# Fitting a minibinder to a thioredoxin-like fold

Our starting design is a 91-residue minibinder that rests two helices against its target, a thioredoxin-like fold domain-containing protein from unclassified Paracoccaceae.

The target, possibly one domain of that protein: MRKLIQTTVTAVMIATAQASAAYELIMVEQQGCHYCERWKEEIGPIYPKTDVGMFAPIRMVDITNVDSTPEIAAAVVFTPTFIITDGERELTRMEGYMSEDFFWGVLEMILERETEFKATGR

The starting binder: DDEELRRRLLFLYLMLLFLEMNVRAGGDRELRRKYRRMRKMYRALADAVERNGGSDDKEDRQNFQHAARSLYRYMRDFLIDLIARRRRAAA

Here is the predicted structure of the unmutated complex.
Amino acid sequence: MRKLIQTTVTAVMIATAQASAAYELIMVEQQGCHYCERWKEEIGPIYPKTDVGMFAPIRMVDITNVDSTPEIAAAVVFTPTFIITDGERELTRMEGYMSEDFFWGVLEMILERETEFKATGR
Amino acid sequence: DDEELRRRLLFLYLMLLFLEMNVRAGGDRELRRKYRRMRKMYRALADAVERNGGSDDKEDRQNFQHAARSLYRYMRDFLIDLIARRRRAAA
């Protein structure tokens, strides 16, 4: 009788530690915030579809929940406030919303400085 | 207030002129690209303040002051990087 050698090829699901951080953009907002509403109209629908939005997905946090949001390093006293995190801690923030061009410009500069993000050539 | 916002805009403008002179004198492509972006952002801020900065709306004034602060931080960090690059080139 030949011994049946069962070689179970175990598909080792290598739980690779993610080499890069899981970045987020937290938008701190509140009801009645005029510039928050403008951002949601002008940027909100397109943000998830952009290279930036895929690199740092948006998460909305009401200003009343800032204290229960551990990534936020300091008090928030103005809305909108946009906070870039690495998934654990705040890296930086930008306050206010002027216009589409200003928002994209500041956000891209912040991400290029604070992360491995690379803007498309211009 | 309005006066403080105008002083911030004037200071940002002077920083932009200083950065332009230094980028022209020896900036590489990356520094020139970042400079052009900062110039575009400054103009967008200045135009928005011109259209809306005389508003009595406190939210508008606070929003513009915060936006100006954000641009200042970026320009400051750009200047720091520029100085560091020049020191390495002179070494």

Binder helix 2 lies against the target helix bearing Phe102 and Met109. Binder helix 3 runs from target His34 and Tyr35, past Phe78 and the Arg93–Glu95 strand, to Arg113.

All structures and outcomes here are computed, not measured. Each step mutates the template, our best design so far, and is judged against it.

## Step 1: Arg73→Gly

Binder Arg73 hydrogen-bonds to the backbone of target Arg93. How does Arg73→Gly look for binding?

Prediction: Unremarkable, with modelled binding about unchanged, so the template stays. Gly73 makes no lasting contact, suggesting that the bond is dispensable.

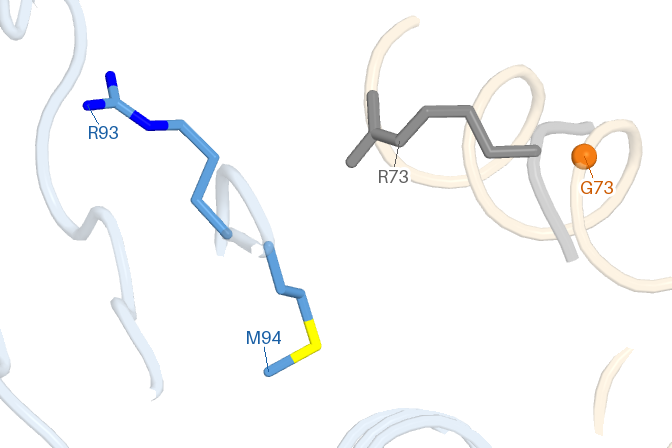
Arg73→Gly near target Arg93 and Met94, with the old side chain gray, the new residue orange and target residues blue. Throughout, dashed lines are the polar contacts of just the one model drawn; the text goes by what most predictions agree on, which may be fewer bonds.

## Step 2: Asp60→Glu + Arg69→Ser

Binder Asp60 touches and hydrogen-bonds to target Tyr35, while binder Arg69 salt-bridges to target Glu95. Our budget covers only variants that improve binding. Does this pair qualify?

Prediction: It doesn't; expected binding is flat. Glu60 only grazes Tyr35 and Ser69 lets go of the target, so neither polar link seems essential.

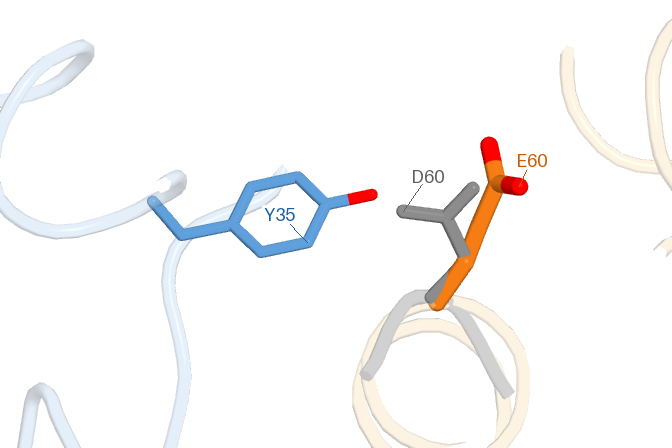
Asp60→Glu beside target Tyr35.

## Step 3: Arg37→Met

Binder Arg37 lies against target Gly105 and Met109 and salt-bridges to Glu108 and Glu112, but sits near the target's positive Arg122. Does methionine impair binding?

Prediction: No; computed binding is left intact, and the template stays. Met37 keeps the packing, while binder Lys34 pairs with target Glu112. That pairing and reduced repulsion may offset the lost bridges.

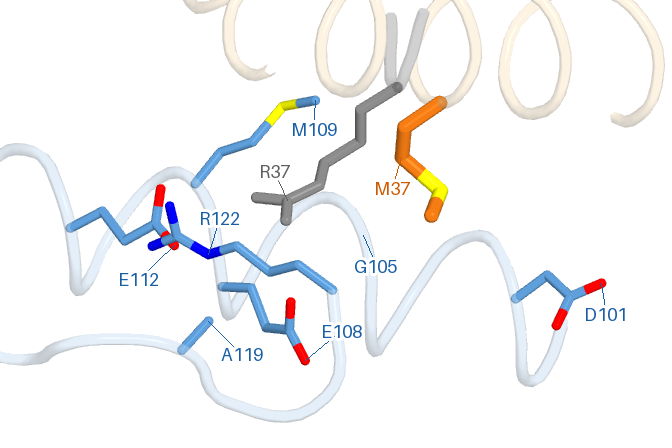
Arg37→Met among target Gly105, Glu108, Met109, Glu112 and Arg122.

## Step 4: Asn63→Ile

Binder Asn63 nestles against target Tyr35 and Phe78 and hydrogen-bonds to the Tyr97 backbone. How does isoleucine look here?

Prediction: Much the same for modelled binding, so we keep asparagine. Ile63 retains both aromatic neighbours and adds target Gly96 and Met98. Extra packing plausibly repays the missing hydrogen bond.

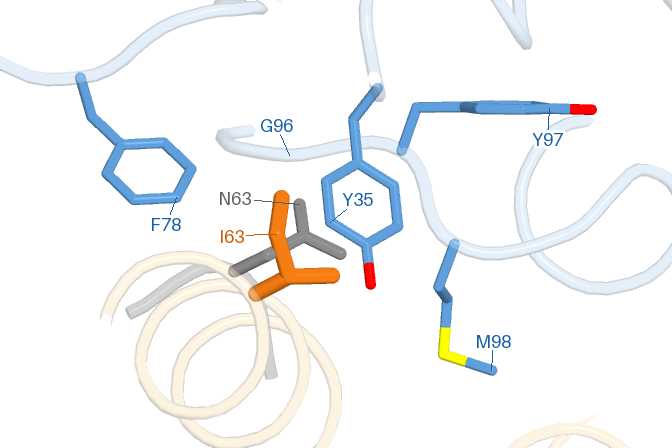
Asn63→Ile with target Tyr35, Phe78, Gly96, Tyr97 and Met98.

## Step 5: Asp60→Glu

Binder Asp60, the partner of target Tyr35, now changes alone. Does glutamate earn a place in our budget?

Prediction: It doesn't; expected binding is level. Glu60 preserves both hydrogen bond and packing, so either acid apparently fits.

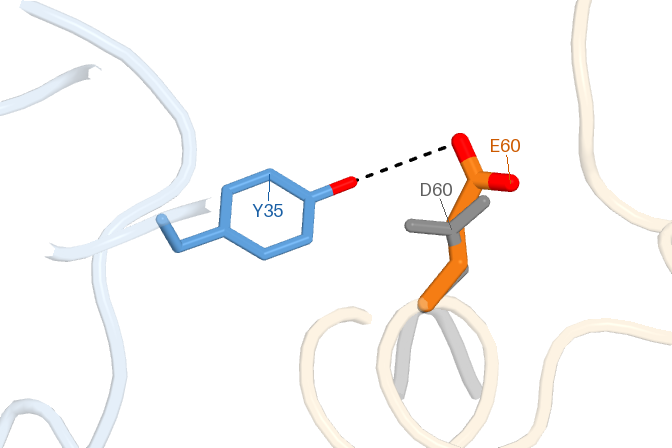
Asp60→Glu next to target Tyr35.

## Step 6: Gln62→Arg

Binder Gln62 leans on target Phe78. Does arginine harm binding?

Prediction: No; computed binding holds steady, and the template stays. Arg62 still meets Phe78 and hydrogen-bonds to the backbone of target Val77, perhaps merely replacing a bond to water.

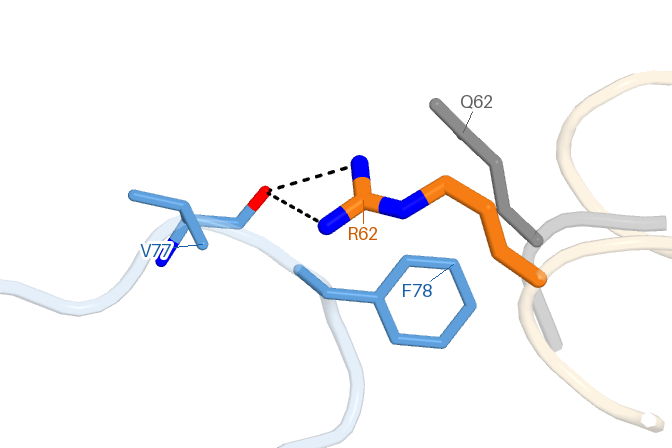
Gln62→Arg beside target Val77 and Phe78.

## Step 7: Lys40→Ser + His66→Arg

Binder Lys40 brushes target Asp101. Binder His66 contacts target Phe78 and hydrogen-bonds to Glu95. How does this pair look?

Prediction: Unremarkable; modelled binding is similar, and we adopt neither. Ser40 has no stable contact, while Arg66 keeps the packing and salt-bridges to Glu95. One polar link seems to substitute for another.

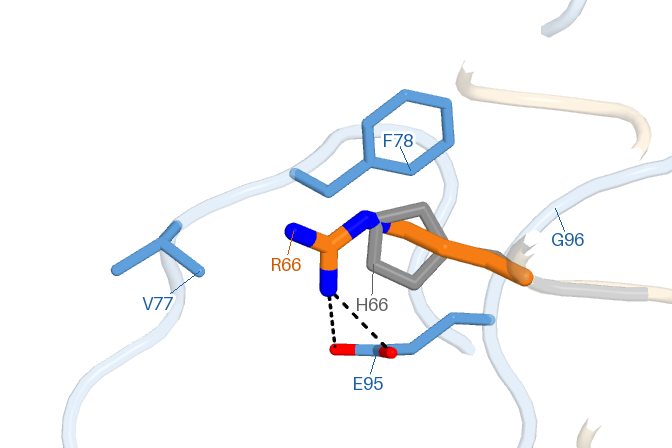
His66→Arg with target Val77, Phe78, Glu95 and Gly96.

## Step 8: Leu45→Lys + Asp77→Ser

Binder Leu45 touches target Met98, and binder Asp77 salt-bridges to target Arg113. If we pay only for improvements, does this pair qualify?

Prediction: It doesn't; expected binding goes down. Lys45 lies against target Met98 and Phe102, while Ser77 offers Arg113 only a hydrogen bond. A charge on a hydrophobic patch, the lost bridge, or both could be responsible.

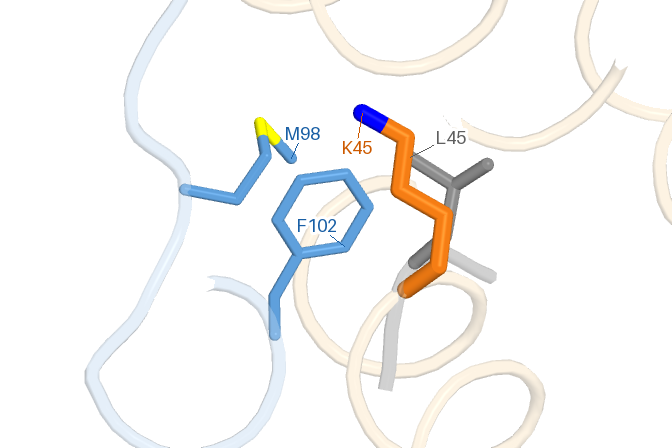
Leu45→Lys beside target Met98 and Phe102.

## Step 9: Arg37→Ala

Binder Arg37 still bridges target Glu108 and Glu112, close to Arg122. Does trimming it to alanine impair binding?

Prediction: No, it improves computed binding and joins the template. Ala37 has no lasting contact, but binder Ser70 and Tyr74 gain hydrogen bonds along target Thr92–Glu95. Since methionine also removes the charge without helping, small size may be what lets the binder settle differently.

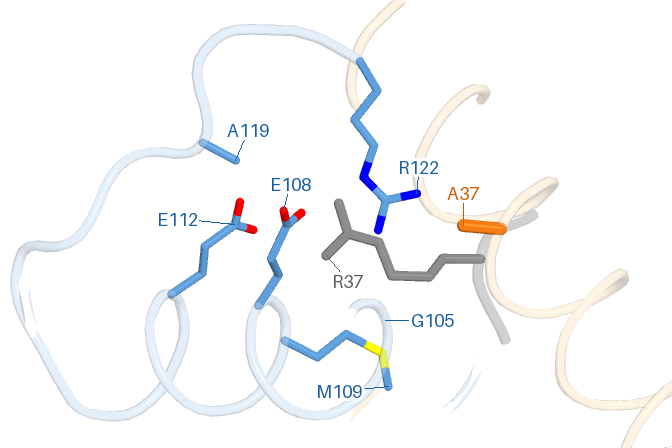
Arg37→Ala near target Glu108, Met109, Glu112 and Arg122.

## Step 10: Gln62→Leu

In this template, binder Gln62 only skims target Phe78. How does leucine look?

Prediction: Modelled binding is essentially unchanged, so glutamine stays. Leu62 restores packing against the ring, but this contact appears to count for little.

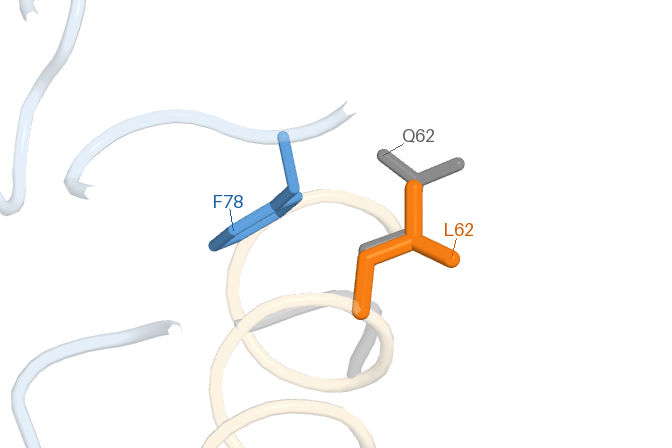
Gln62→Leu beside target Phe78.

## Step 11: Glu59→Gln

Binder Glu59 touches target His34 and Tyr35 and hydrogen-bonds to the His34 backbone. Is glutamine worth our budget?

Prediction: It isn't; expected binding falls. Gln59 bonds to the backbone of target Gly32 and His34 but loses its packing against Tyr35. A negative charge may suit this spot better, since backbone NH groups at the start of a helix often welcome one.

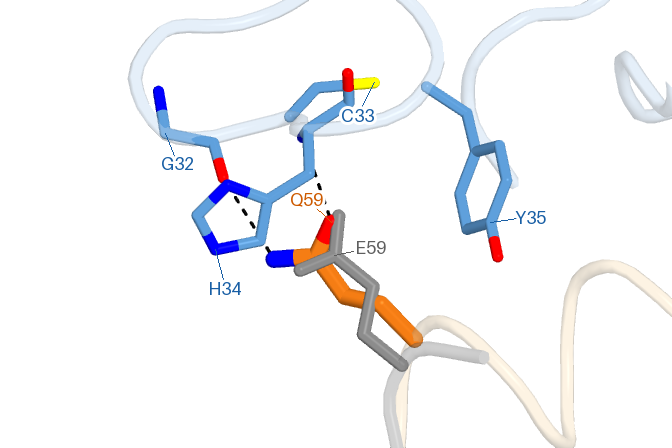
Glu59→Gln with target Gly32, Cys33, His34 and Tyr35.

## Step 12: Ala68→Val + Phe78→Lys

Binder Ala68 grazes target Met98, and the binder's own Phe78 grazes target Met109 and Arg113. Do these mutations impair binding?

Prediction: No; computed binding is preserved, and the template stays. Val68 remains marginal, Lys78 salt-bridges to target Glu114, and the binder shifts position. Gains and losses across the interface may cancel.

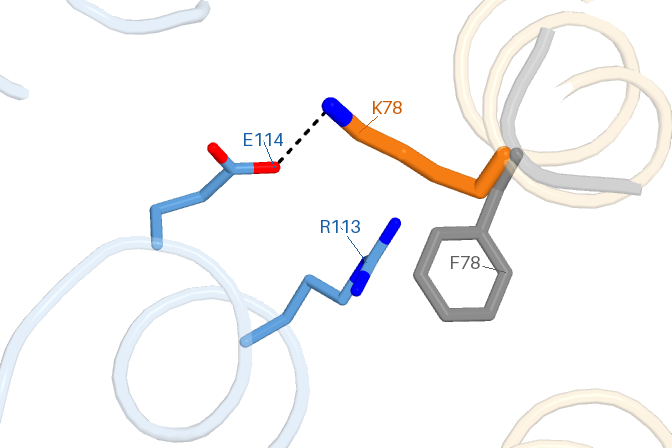
Binder Phe78→Lys near target Arg113 and Glu114, with the old binder overlaid on the new pose.

## Step 13: Ser70→Lys

Binder Ser70 sits against target Met94 and hydrogen-bonds to the Glu95 backbone. How does lysine look?

Prediction: Poor; modelled binding deteriorates, so serine stays. Lys70 reaches target Val106, Ile110 and the Arg93 backbone, while binder Glu59, Arg73 and Tyr74 each lose a hydrogen bond. A long, charged side chain probably fits this partly hydrophobic space badly.

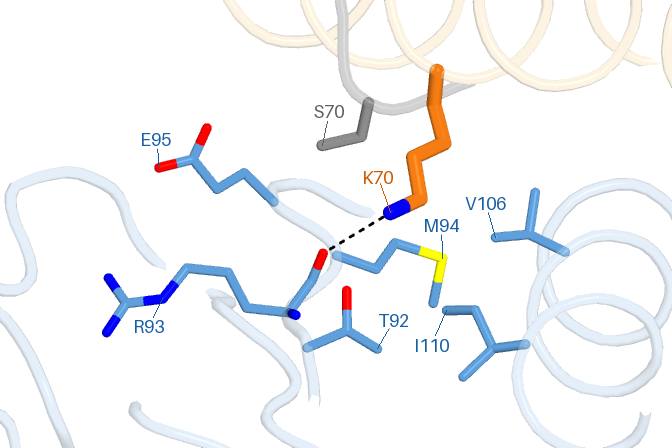
Ser70→Lys among target Arg93, Met94, Glu95, Val106 and Ile110.

## Step 14: Leu45→Phe

Binder Leu45 now scarcely reaches target Met98. Does phenylalanine qualify for our budget?

Prediction: It qualifies; expected binding goes up, and Phe45 enters the template. Its ring meets target Phe102, suggesting that a larger nonpolar side chain fills space that leucine leaves open.

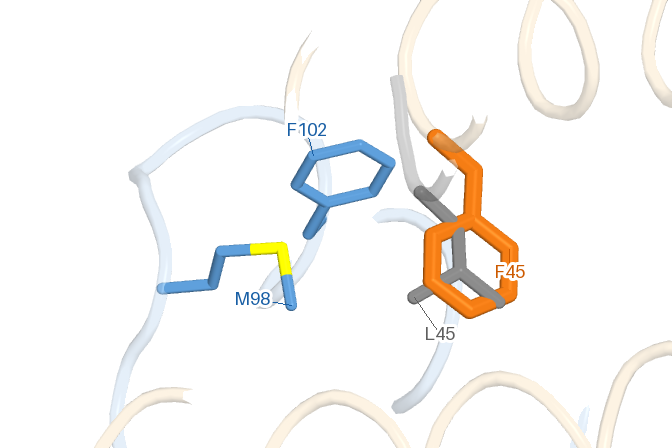
Leu45→Phe beside target Met98 and Phe102.

## Step 15: Met38→Leu

Binder Met38 rests on target Met109. Does leucine impair binding?

Prediction: Yes, computed binding is impaired, so methionine stays. Leu38 loses the contact, the binder moves, and its hydrogen bonds from His66 and Ala67 to target Glu95 disappear. Branched leucine may lack methionine's flexible reach.

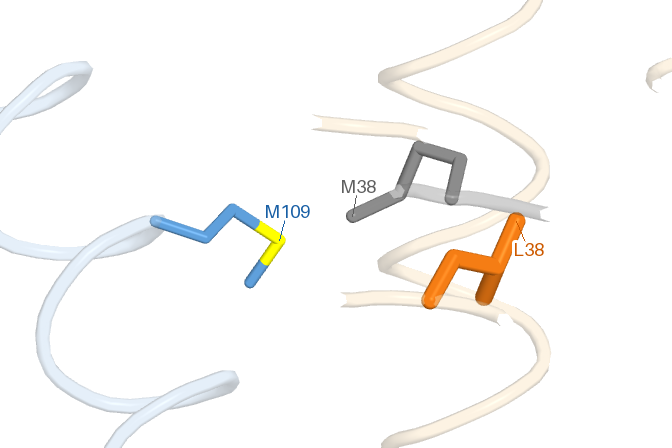
Met38→Leu near target Met109.

## Step 16: Asn63→Asp

Binder Asn63 still touches target Tyr35 and Phe78 and bonds to the Tyr97 backbone. How does the similarly shaped aspartate look?

Prediction: Very poor; modelled binding deteriorates sharply, and we keep asparagine. The binder cannot be placed reliably, so there are no new contacts to read. One plausible cause is the cost of burying a negative charge beside aromatic rings.

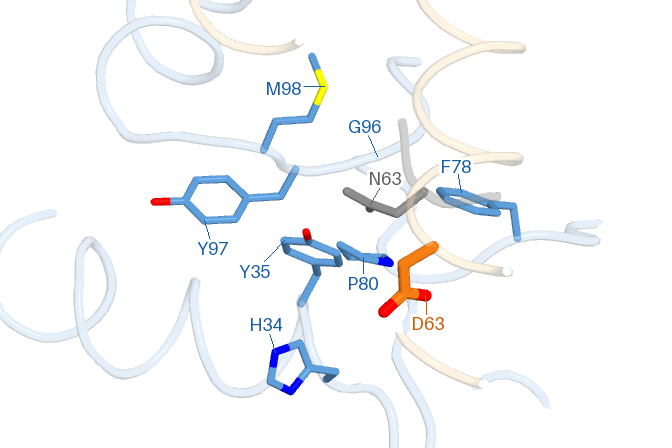
Asn63→Asp with target Tyr35, Phe78, Tyr97 and their neighbours.

## Step 17: Met41→Ile + Ala48→Val

Binder Met41 contacts target Phe102, Gly105 and Met109, while binder Ala48 just brushes target Met98 and Phe102. Does this pair deserve our budget?

Prediction: It does; expected binding rises, and both join the template. Ile41 adds target Val106 to its contacts, and Val48 settles against Met98. Fuller hydrophobic packing is the likely reason, though we cannot credit either mutation alone.

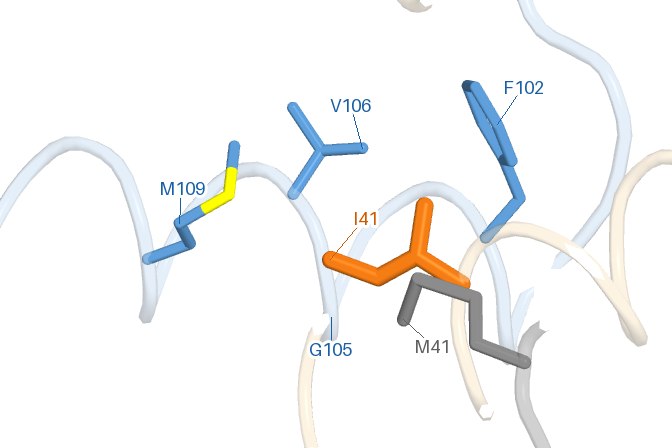
Met41→Ile among target Phe102, Gly105, Val106 and Met109.

## Step 18: Asn63→Gln

Binder Asn63 retains its contacts with target Tyr35, Phe78 and Tyr97. Does the longer amide of glutamine impair binding?

Prediction: Yes, computed binding weakens, and asparagine stays. Gln63 adds a bond to the target Thr79 backbone, but binder Ser70 and Arg73 lose theirs to the target strand. The extra length may nudge helix 3 out of place.

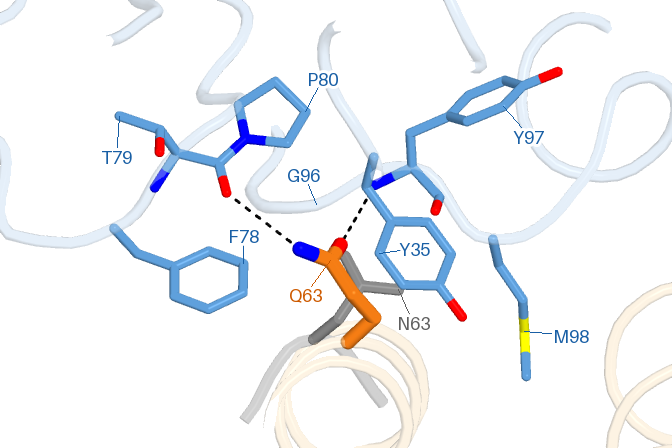
Asn63→Gln with target Tyr35, Phe78, Thr79 and Tyr97.

## What does this target want?

The best design carries Arg37→Ala + Met41→Ile + Leu45→Phe + Ala48→Val. It is predicted to bind far better than the starting design, through a confidently modelled interface.

Its sequence: DDEELRRRLLFLYLMLLFLEMNVRAGGDRELRRKYRAMRKIYRAFADVVERNGGSDDKEDRQNFQHAARSLYRYMRDFLIDLIARRRRAAA

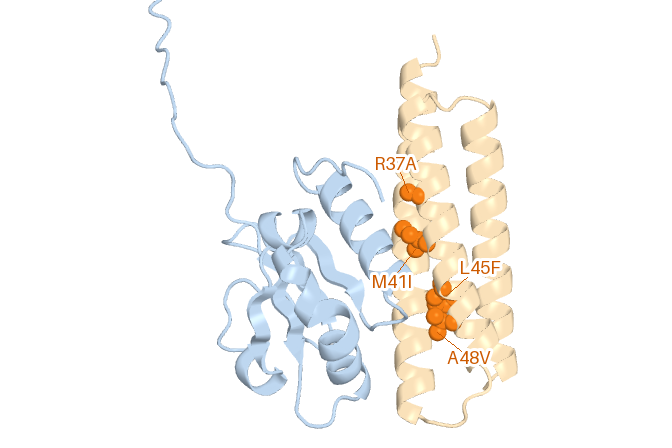
The final complex, with the target pale blue, the binder pale orange and the mutated side chains as orange spheres.

On binder helix 2, the predictions favor hydrophobic cover for target Met98, Phe102, Val106 and Met109: methionine at 38, phenylalanine at 45, and Ile41 together with Val48. At 37 they prefer small alanine to a long side chain, even one that makes salt bridges.

On helix 3, they favor glutamate at 59 facing target His34, a compact, uncharged residue at 63 against target Tyr35 and Phe78, and serine at 70 beside the target strand. Binder positions 60, 62, 66, 69 and 73 tolerate the mutations tried without gaining from them.

The predictions argue against aspartate at 63 above all, and also against glutamine at 59 or 63, leucine at 38, lysine at 70, and Lys45 combined with Ser77.